Designing an antibody Fv against bacterial KhpA

The target is the RNA-binding protein KhpA: MKTALSYIISSLVDSPDKVSITEEGDGELITFKVTVGKDDMGKVIGKNGKVIRAIRNVLKIPAIKQNKKINIVLEESQS

The starting Fv, numbered sequentially along each chain: VH: QVQLVQSEAEVKKPGSSVKVSCKASGGTFSNYAFSWVRQAPGQGLEWMGGIDLKLQVKNYAQKFQGRVTITADKSTSTAYMELSSLRSEDTAVYYCARSLSEDDEYSPGNLAYWGQGTLVTVSS VL: DIQMTQSPSSLSASVGDRVTITCRASQSIDSDLNWYQQKPGKAPKLLIYAASSLFSGVPSRFSGSGSGTDFTLTISSLQPEDFATYYCQQAYDVYPTFGQGTKVEIK

Backbone model:
């Protein structure tokens, strides 16, 4: 799941070197904290949030196969 | 019916931090986006950043250079904005504002409901 | 960032006057433009969203128009309670920005 998310985010952004994805949780819930640069926030979110919702929907497929729930938190890099 | 009640005015020294709270009522807290907007004396409105609780997205205006942190506590229906490394130029009224609707669309600029404002004065 | 430029910066008008305020965006923002009213010592109030939609409770003397880069707020017959500062603000991208404001004063 993390590798798929990384490929998707990296394909959307102009600055893949600013992308960071951390994974938390170990039970039924996995949380991915995604950080991107300022100029890439709009590309990952998309108009009216449509892109970020699509990313979540795509990742539901492997999550179901692994009997997991996923949570994706998107945040702008501050450093 | 929608109400945003902010914490009281504060006086701070340069180099310190301030954390302003915004308690929301009306609707389901976790379905909305909250923004922070400031206004220096005699100046215009300046968006600082926001958090969309439904979409779980945070973003910040570049001007604050990593000095701003926006959080929320769902158990108390309260949003927070913390501004660190305060300067005299940070003297302003700080407003919280809530999004217009509960739908899944991300629109951080649709600021339908506003708190009363919190004056933060930074002086030596 | 999308820059929002209001015109005029201030104006003087009498009760009953038709008042027009313009707002120009540095790029197309479709119809994603909001207008706010602010009185001294008070929080801003949303007047118009999506360029032309009146927010709940806003009097019908307020109207908005425009799309793309050029937008107009019109007050058809100015009332005593309308003396305030007005701000446009784009809601097009994920980094909202405000115009510098237009102060409407008693002549």
């Amino acid at each position: 799941m993390k590798t798929a998310l990384s490929y998707i985010i990296s394909s959307l952004v102009d600055s893949p070197d600013k992308v960071s994805i951390t994974e938390e949780g170990d039970g039924e819930l996995i949380t991915f904290k995604v950080t991107v640069g300022k100029d890439d926030m709009g590309k990952v979110i998309g108009k009216n949030g449509k892109v970020i919702r699509a990313i979540r929907n795509v990742l539901k497929i492997p999550a179901i196969k692994q009997n997991k729930k996923i949570n994706i938190v998107l945040e702008e890099s501050q450093s | 019916q929608v109400q945003l009640v902010q914490s009281e005015a504060e006086v701070k020294k340069p180099g310190s931090s301030v954390k302003v709270s915004c308690k929301a009522s009306g609707g389901t807290f976790s379905n909305y986006a909250f923004s922070w907007v400031r206004q220096a004396p005699g100046q215009g409105l300046e968006w600082m950043g926001g958090i969309d609780l439904k979409l779980q997205v945070k973003n910040y205006a570049q001007k604050f250079q990593g000095r701003v942190t926006i959080t929320a506590d769902k158990s108390t229906s309260t949003a927070y904005m913390e501004l660190s490394s305060l300067r005299s130029e940070d003297t302003a009224v700080y407003y919280c504002a809530r999004s217009l609707s509960e739908d899944d669309e991300y629109s951080p600029g649709n600021l339908a409901y506003w708190g009363q404002g919190t004056l933060v004065t930074v002086s030596s | 960032d999308i820059q929002m430029t209001q015109s005029p910066s201030s104006l003087s008008a009498s009760v009953g006057d038709r008042v027009t305020i313009t707002c120009r965006a540095s790029q197309s923002i479709d119809s994603d433009l909001n207008w706010y009213q602010q009185k001294p010592g008070k929080a801003p109030k949303l007047l118009i969203y999506a360029a032309s939609s009146l927010f709940s409770g806003v009097p019908s003397r307020f109207s908005g128009s425009g799309s793309g880069t050029d937008f107009t707020l019109t007050i058809s017959s100015l009332q005593p309670e309308d003396f305030a500062t007005y701000y446009c603000q784009q809601a097009y991208d994920v980094y909202p920005t405000f115009g510098q404001g237009t102060k409407v004063e008693i002549k």

All structures and effects on binding described here are computed predictions, not experimental measurements.

1. Would you expect VH D104E, Y106F and P108V together to help this binder engage the target? Yes, they should help, according to the prediction, and this becomes the running best. All three lie in CDR-H3. VH D104 rests against target R53 and hydrogen-bonds to it through its backbone, whereas E104 makes no steady contact here. VH F106 keeps the tyrosine's packing against target I45 and N48, though the backbone hydrogen bond to N48 drops out of this model. Neither residue at VH 108 holds the target. The contacts do not explain the gain, and no single change can take the credit.

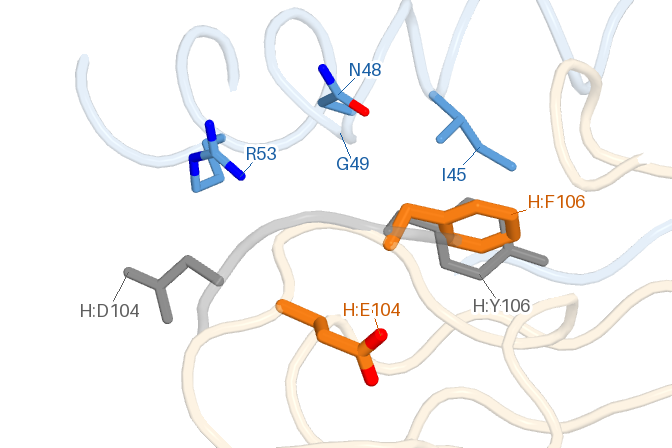
VH Y106F and D104E near target I45, N48, G49 and R53, with old side chains gray, new ones orange and target residues blue. The close-ups each come from a single predicted structure, whose polar contacts are dashed; the text follows the consensus of the predictions, so the two can differ.

2. Would you expect VH Q56L to loosen this binder's hold on the target? No, the predicted hold tightens, and leucine joins the running best. This CDR-H2 residue lies along a target strand, pairing backbone to backbone with L74. Glutamine hydrogen-bonds to target N71 and leans on V73; leucine gives up the side-chain bond but packs against both, with the backbone pairing intact. A well-fitting nonpolar surface seems to be worth more here than a polar bond that water could also supply.

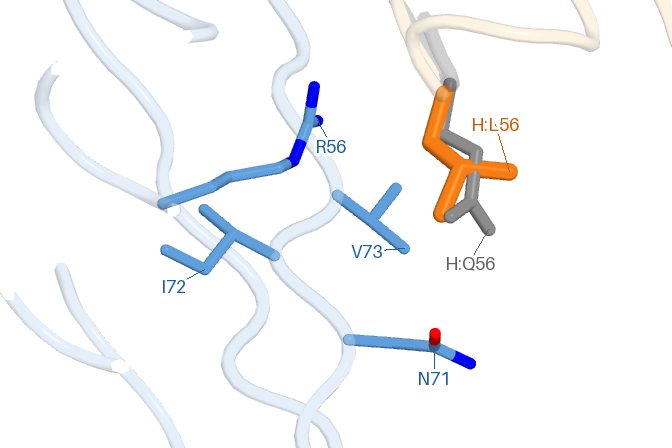
VH Q56L beside target R56, N71, I72 and V73.

3. Good or bad for binding: VH V57W? Very bad, by the prediction, so valine stays. In CDR-H2, VH V57 nestles between I45 on a target helix and L74 on the strand. With tryptophan, the complex can no longer be modelled with confidence. Both residues are hydrophobic, so the likely trouble is size: the double ring may not fit where valine does.

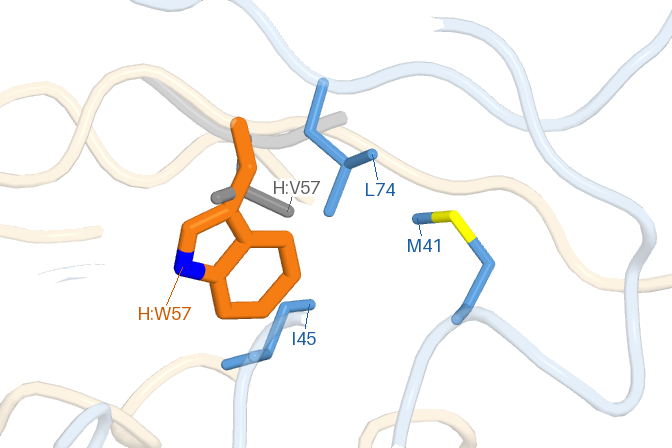
VH V57W with target M41, I45 and L74.

4. Would the VL V94S variant hurt the binder's grip on the target? Yes, it is predicted to weaken binding severely, and it is dropped. VL V94, in CDR-L3, covers target M41, G42 and I45. Glycine has no side chain, so this helix face offers a shallow, nonpolar seat. The serine variant has no reliable bound arrangement to inspect, but a small polar side chain would plausibly cover that seat poorly.

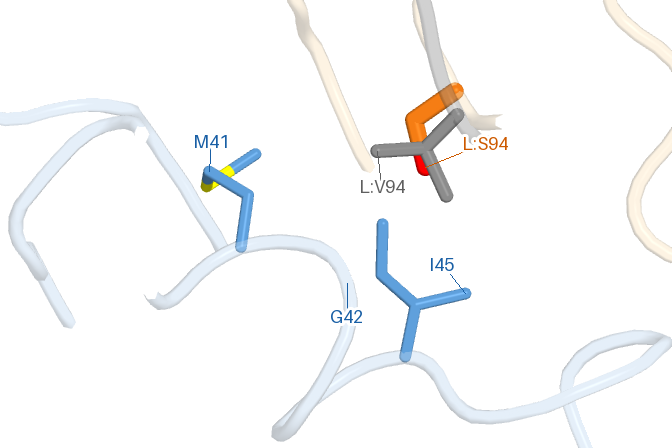
VL V94S against target M41, G42 and I45.

5. If the binder carried VH N59F, VH F106S and VL Y95Q, would its binding to the target get stronger? No, predicted binding weakens sharply instead, and none of the changes is kept. In the running best, VH N59 only grazes target M41 and E76, while VH F106 packs against I45. VL Y95, in CDR-L3, lies against target K38, M41 and E76, and hydrogen-bonds to E76 and the K38 backbone. The variant yields no trustworthy complex. Removing two interface rings could cost packing, and adding one could cause crowding, but these effects cannot be separated.

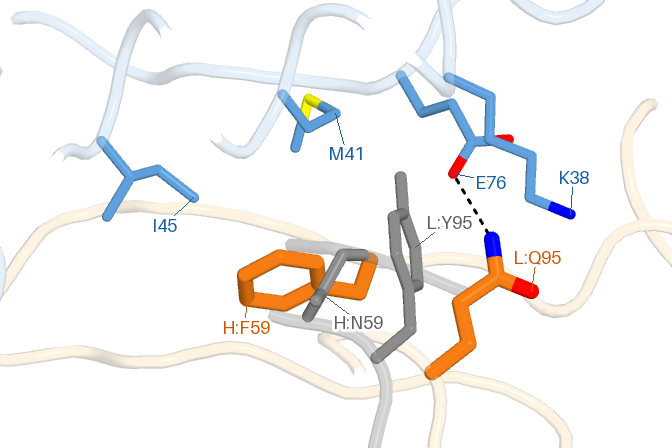
VL Y95Q and VH N59F among target K38, M41, I45 and E76.

6. Would you expect VH N59V alone to help this binder engage the target? Yes, the prediction says it should, and valine enters the running best. Like asparagine, it only brushes target M41 and E76 from CDR-H2, but it also lightly touches I45. A compact nonpolar group may suit the edge of this hydrophobic patch better than an amide, although such faint contacts make that explanation tentative.

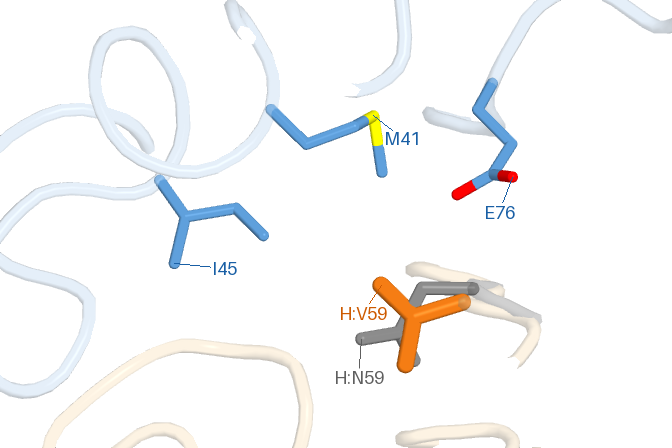
VH N59V near target M41, I45 and E76.

7. Would you expect VH T28I, VH E105K and VL D93S to loosen this binder's hold on the target? No, the modelled hold tightens, and all three are carried forward. VH 28 in CDR-H1 and VL 93 in CDR-L3 have no steady target contact before or after. VH K105 in CDR-H3 packs against the target's loop residue N48, as glutamate does. The visible difference is next door, where VH E104 gains a salt bridge with target R53. Removing nearby negative charge may help E104 settle there, but no change is tested alone.

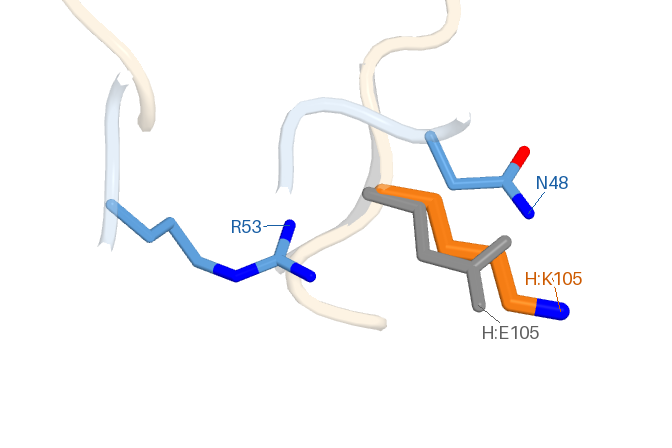
VH E105K near target N48 and R53.

8. Good or bad for binding: VH L56I? Bad, in the prediction, so the running best keeps leucine. Isoleucine preserves the packing against target V73 and the backbone pairing with L74, but loses touch with N71. The two side chains are isomers, which points to shape: branching closer to the backbone apparently leaves isoleucine less able to span this stretch of strand.

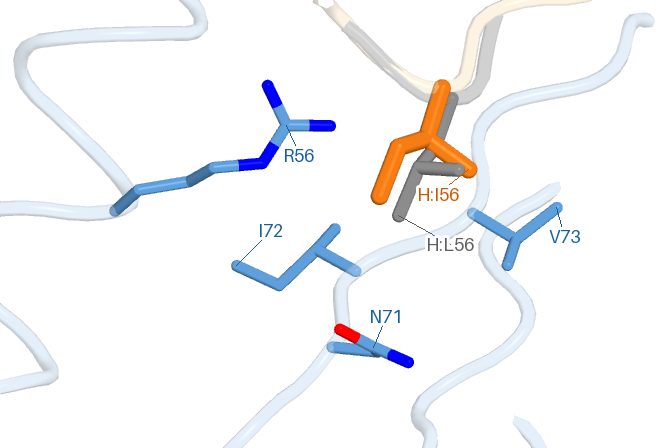
VH L56I beside target R56, N71, I72 and V73.

9. Would a variant with VH L56F, VL V94I and VL Y95G hurt the binder's grip on the target? Yes, predicted binding falls steeply, and the set is discarded. VH F56 and VL I94 keep the same target partners as their predecessors. VL G95, however, loses all of tyrosine's contacts with target K38, M41 and E76. Elsewhere, VH L55 slips off target I52 and VH F106 picks up packing against N48. The missing tyrosine is the leading suspect, though the other changes are not cleared.

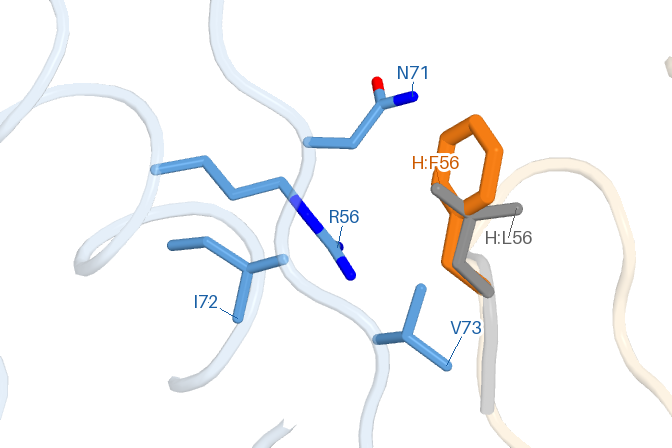
VH L56F beside target R56, N71, I72 and V73.

10. If the binder carried VH K105P, VL S31D and VL V94P, would its binding to the target get stronger? No, it is computed to become much weaker, and the running best stands. VL P94 retains target I45 but lets go of M41 and G42. VH P105 still touches target N48, yet neighboring VH E104 loses its whole hold on R53. VL 31 makes no steady contact either way, and a new hydrogen bond from VH Q65 to target E76 does not rescue the design. The prolines may distort their loops, but the blame cannot be divided.

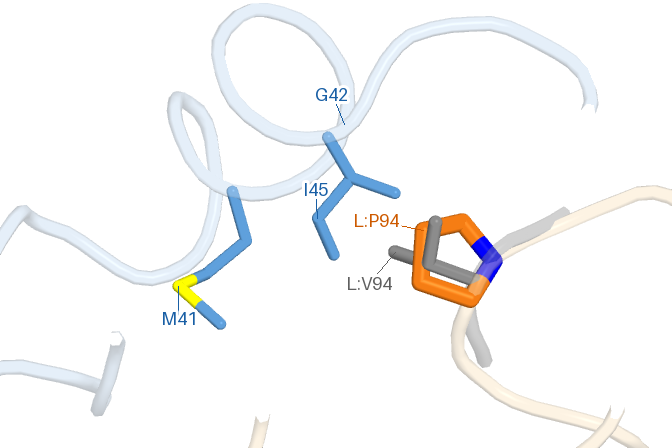
VL V94P against target M41, G42 and I45.

11. Would you expect VL D30E to help this binder engage the target? No, predicted engagement seems unaffected, and aspartate is retained. VL D30, in CDR-L1, forms a salt bridge with K47 on a target loop, whereas the longer glutamate only skims that lysine. Why does that cost so little? Perhaps because the negative charge remains nearby, and VL D32 also pairs with target K47.

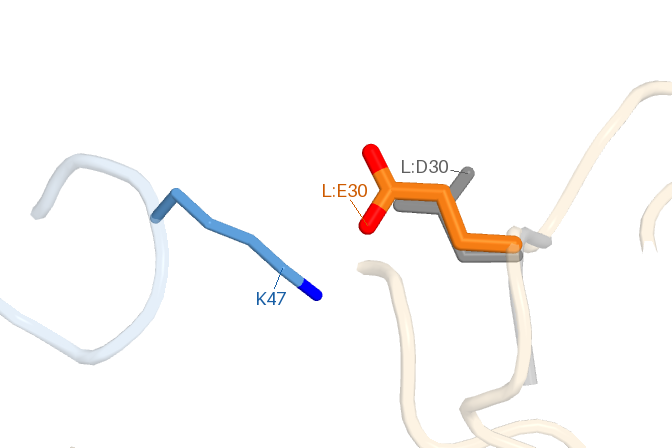
VL D30E near target K47.

12. Would you expect VH K105L to loosen this binder's hold on the target? Yes, the predicted hold loosens, so lysine stays. Leucine still packs against target N48, and VH F106 gains contact there too, but the salt bridge between VH E104 and target R53 disappears. That bridge is also absent with glutamate or proline at VH 105, suggesting that lysine contributes indirectly, by helping to position its neighbor.

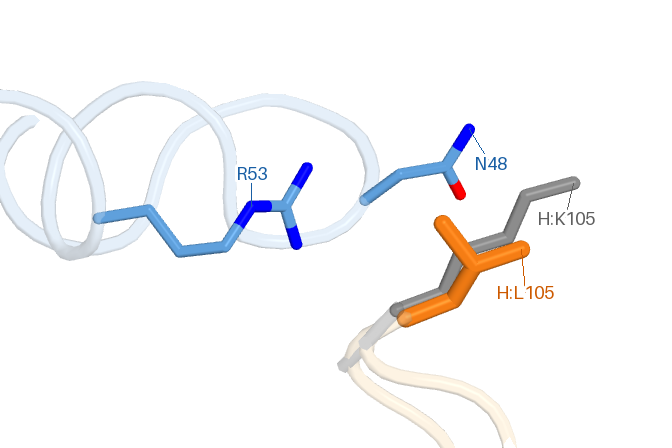
VH K105L near target N48 and R53.

13. Good or bad for binding: VH L55E? Very bad, as modelled, and it is not adopted. VH L55, in CDR-H2, packs against I52 and R53 on a target helix while its backbone hydrogen-bonds to R56. Glutamate keeps that bond and forms salt bridges with both arginines, but the nonpolar packing goes, as does the bridge from VH E104 to target R53. The new charge probably pays a price for shedding water and competes with E104. Nearby arginines do not guarantee that an acid belongs.

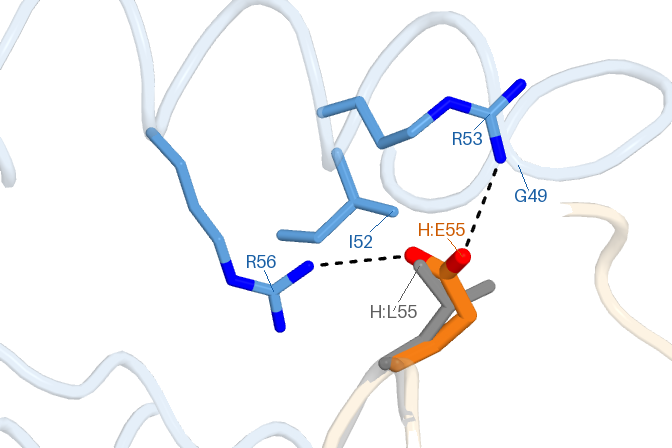
VH L55E among target G49, I52, R53 and R56.

14. Would the VL V94N variant hurt the binder's grip on the target? Yes, it is expected to weaken binding, and valine remains. Asparagine touches target I45 but no longer M41 or G42. Beside it, VL Y95 loses its packing and hydrogen bond with target K38; farther off, VH L55 leaves I52 while VH F106 gains contact with N48. As with serine, a polar group seems ill suited to this helix face, and the disturbance appears to spread.

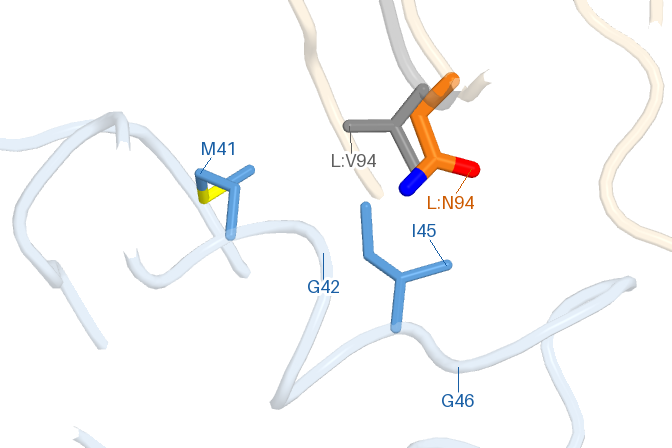
VL V94N against target M41, G42, I45 and G46.

15. If the binder carried VH L56W, VH K105Y and VL Y95R, would its binding to the target get stronger? No, the prediction is far weaker binding, and none is carried forward. VH W56 keeps leucine's strand contacts. VL R95 holds target K38 and forms a salt bridge with E76, but leaves M41. VH Y105 packs against target R53 instead of N48, VH E104 loses R53 entirely, and VH Q65 gains contact with target E76. Displacing E104 and uncovering M41 are both plausible costs, though this trial cannot tell them apart.

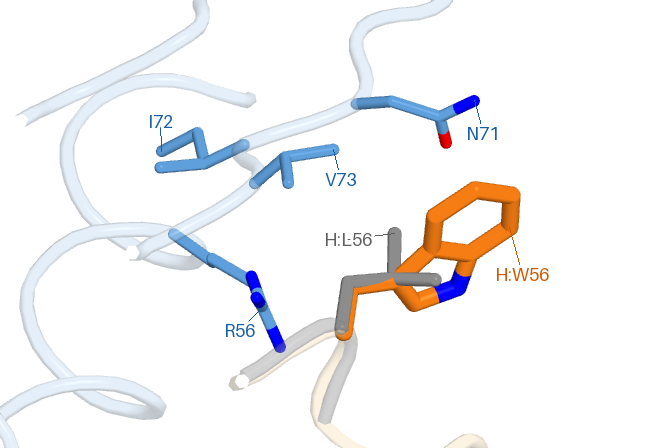
VH L56W beside target R56, N71, I72 and V73.

The overall best is the design from trial 7, with a confidently modelled interface and far better predicted binding than the start. It carries VH T28I, Q56L, N59V, D104E, E105K, Y106F and P108V, plus VL D93S.

Its sequence is: VH: QVQLVQSEAEVKKPGSSVKVSCKASGGIFSNYAFSWVRQAPGQGLEWMGGIDLKLLVKVYAQKFQGRVTITADKSTSTAYMELSSLRSEDTAVYYCARSLSEDEKFSVGNLAYWGQGTLVTVSS VL: DIQMTQSPSSLSASVGDRVTITCRASQSIDSDLNWYQQKPGKAPKLLIYAASSLFSGVPSRFSGSGSGTDFTLTISSLQPEDFATYYCQQAYSVYPTFGQGTKVEIK

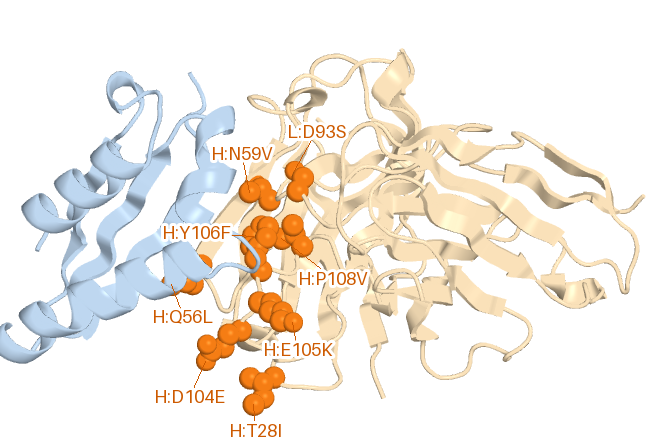
The whole final complex, with the target pale blue, the binder pale orange and side chains that differ from the start as orange spheres.

What, then, does KhpA want from a binder? The predictions favor fitted nonpolar side chains over the target's M41, G42, I45 and L74: valines at VH 57 and VL 94, with another at VH 59 on the edge. They favor leucine at VH 55 against target I52 and R53, and leucine at VH 56 across N71 and V73, while the backbones of VH 56 and 58 pair with target L74. The best design also keeps VH F106 on target I45 and VL Y95 across K38, M41 and E76, although replacements for these rings are tested only alongside other changes. Charged pairs complete the interface: VH E104, apparently supported by K105, meets target R53; VL D30 and D32 meet K47; and VL D1 meets K38. The predictions argue against tryptophan at VH 57, polar residues at VL 94, isoleucine at VH 56, leucine at VH 105, and trading the packing of VH L55 for salt bridges.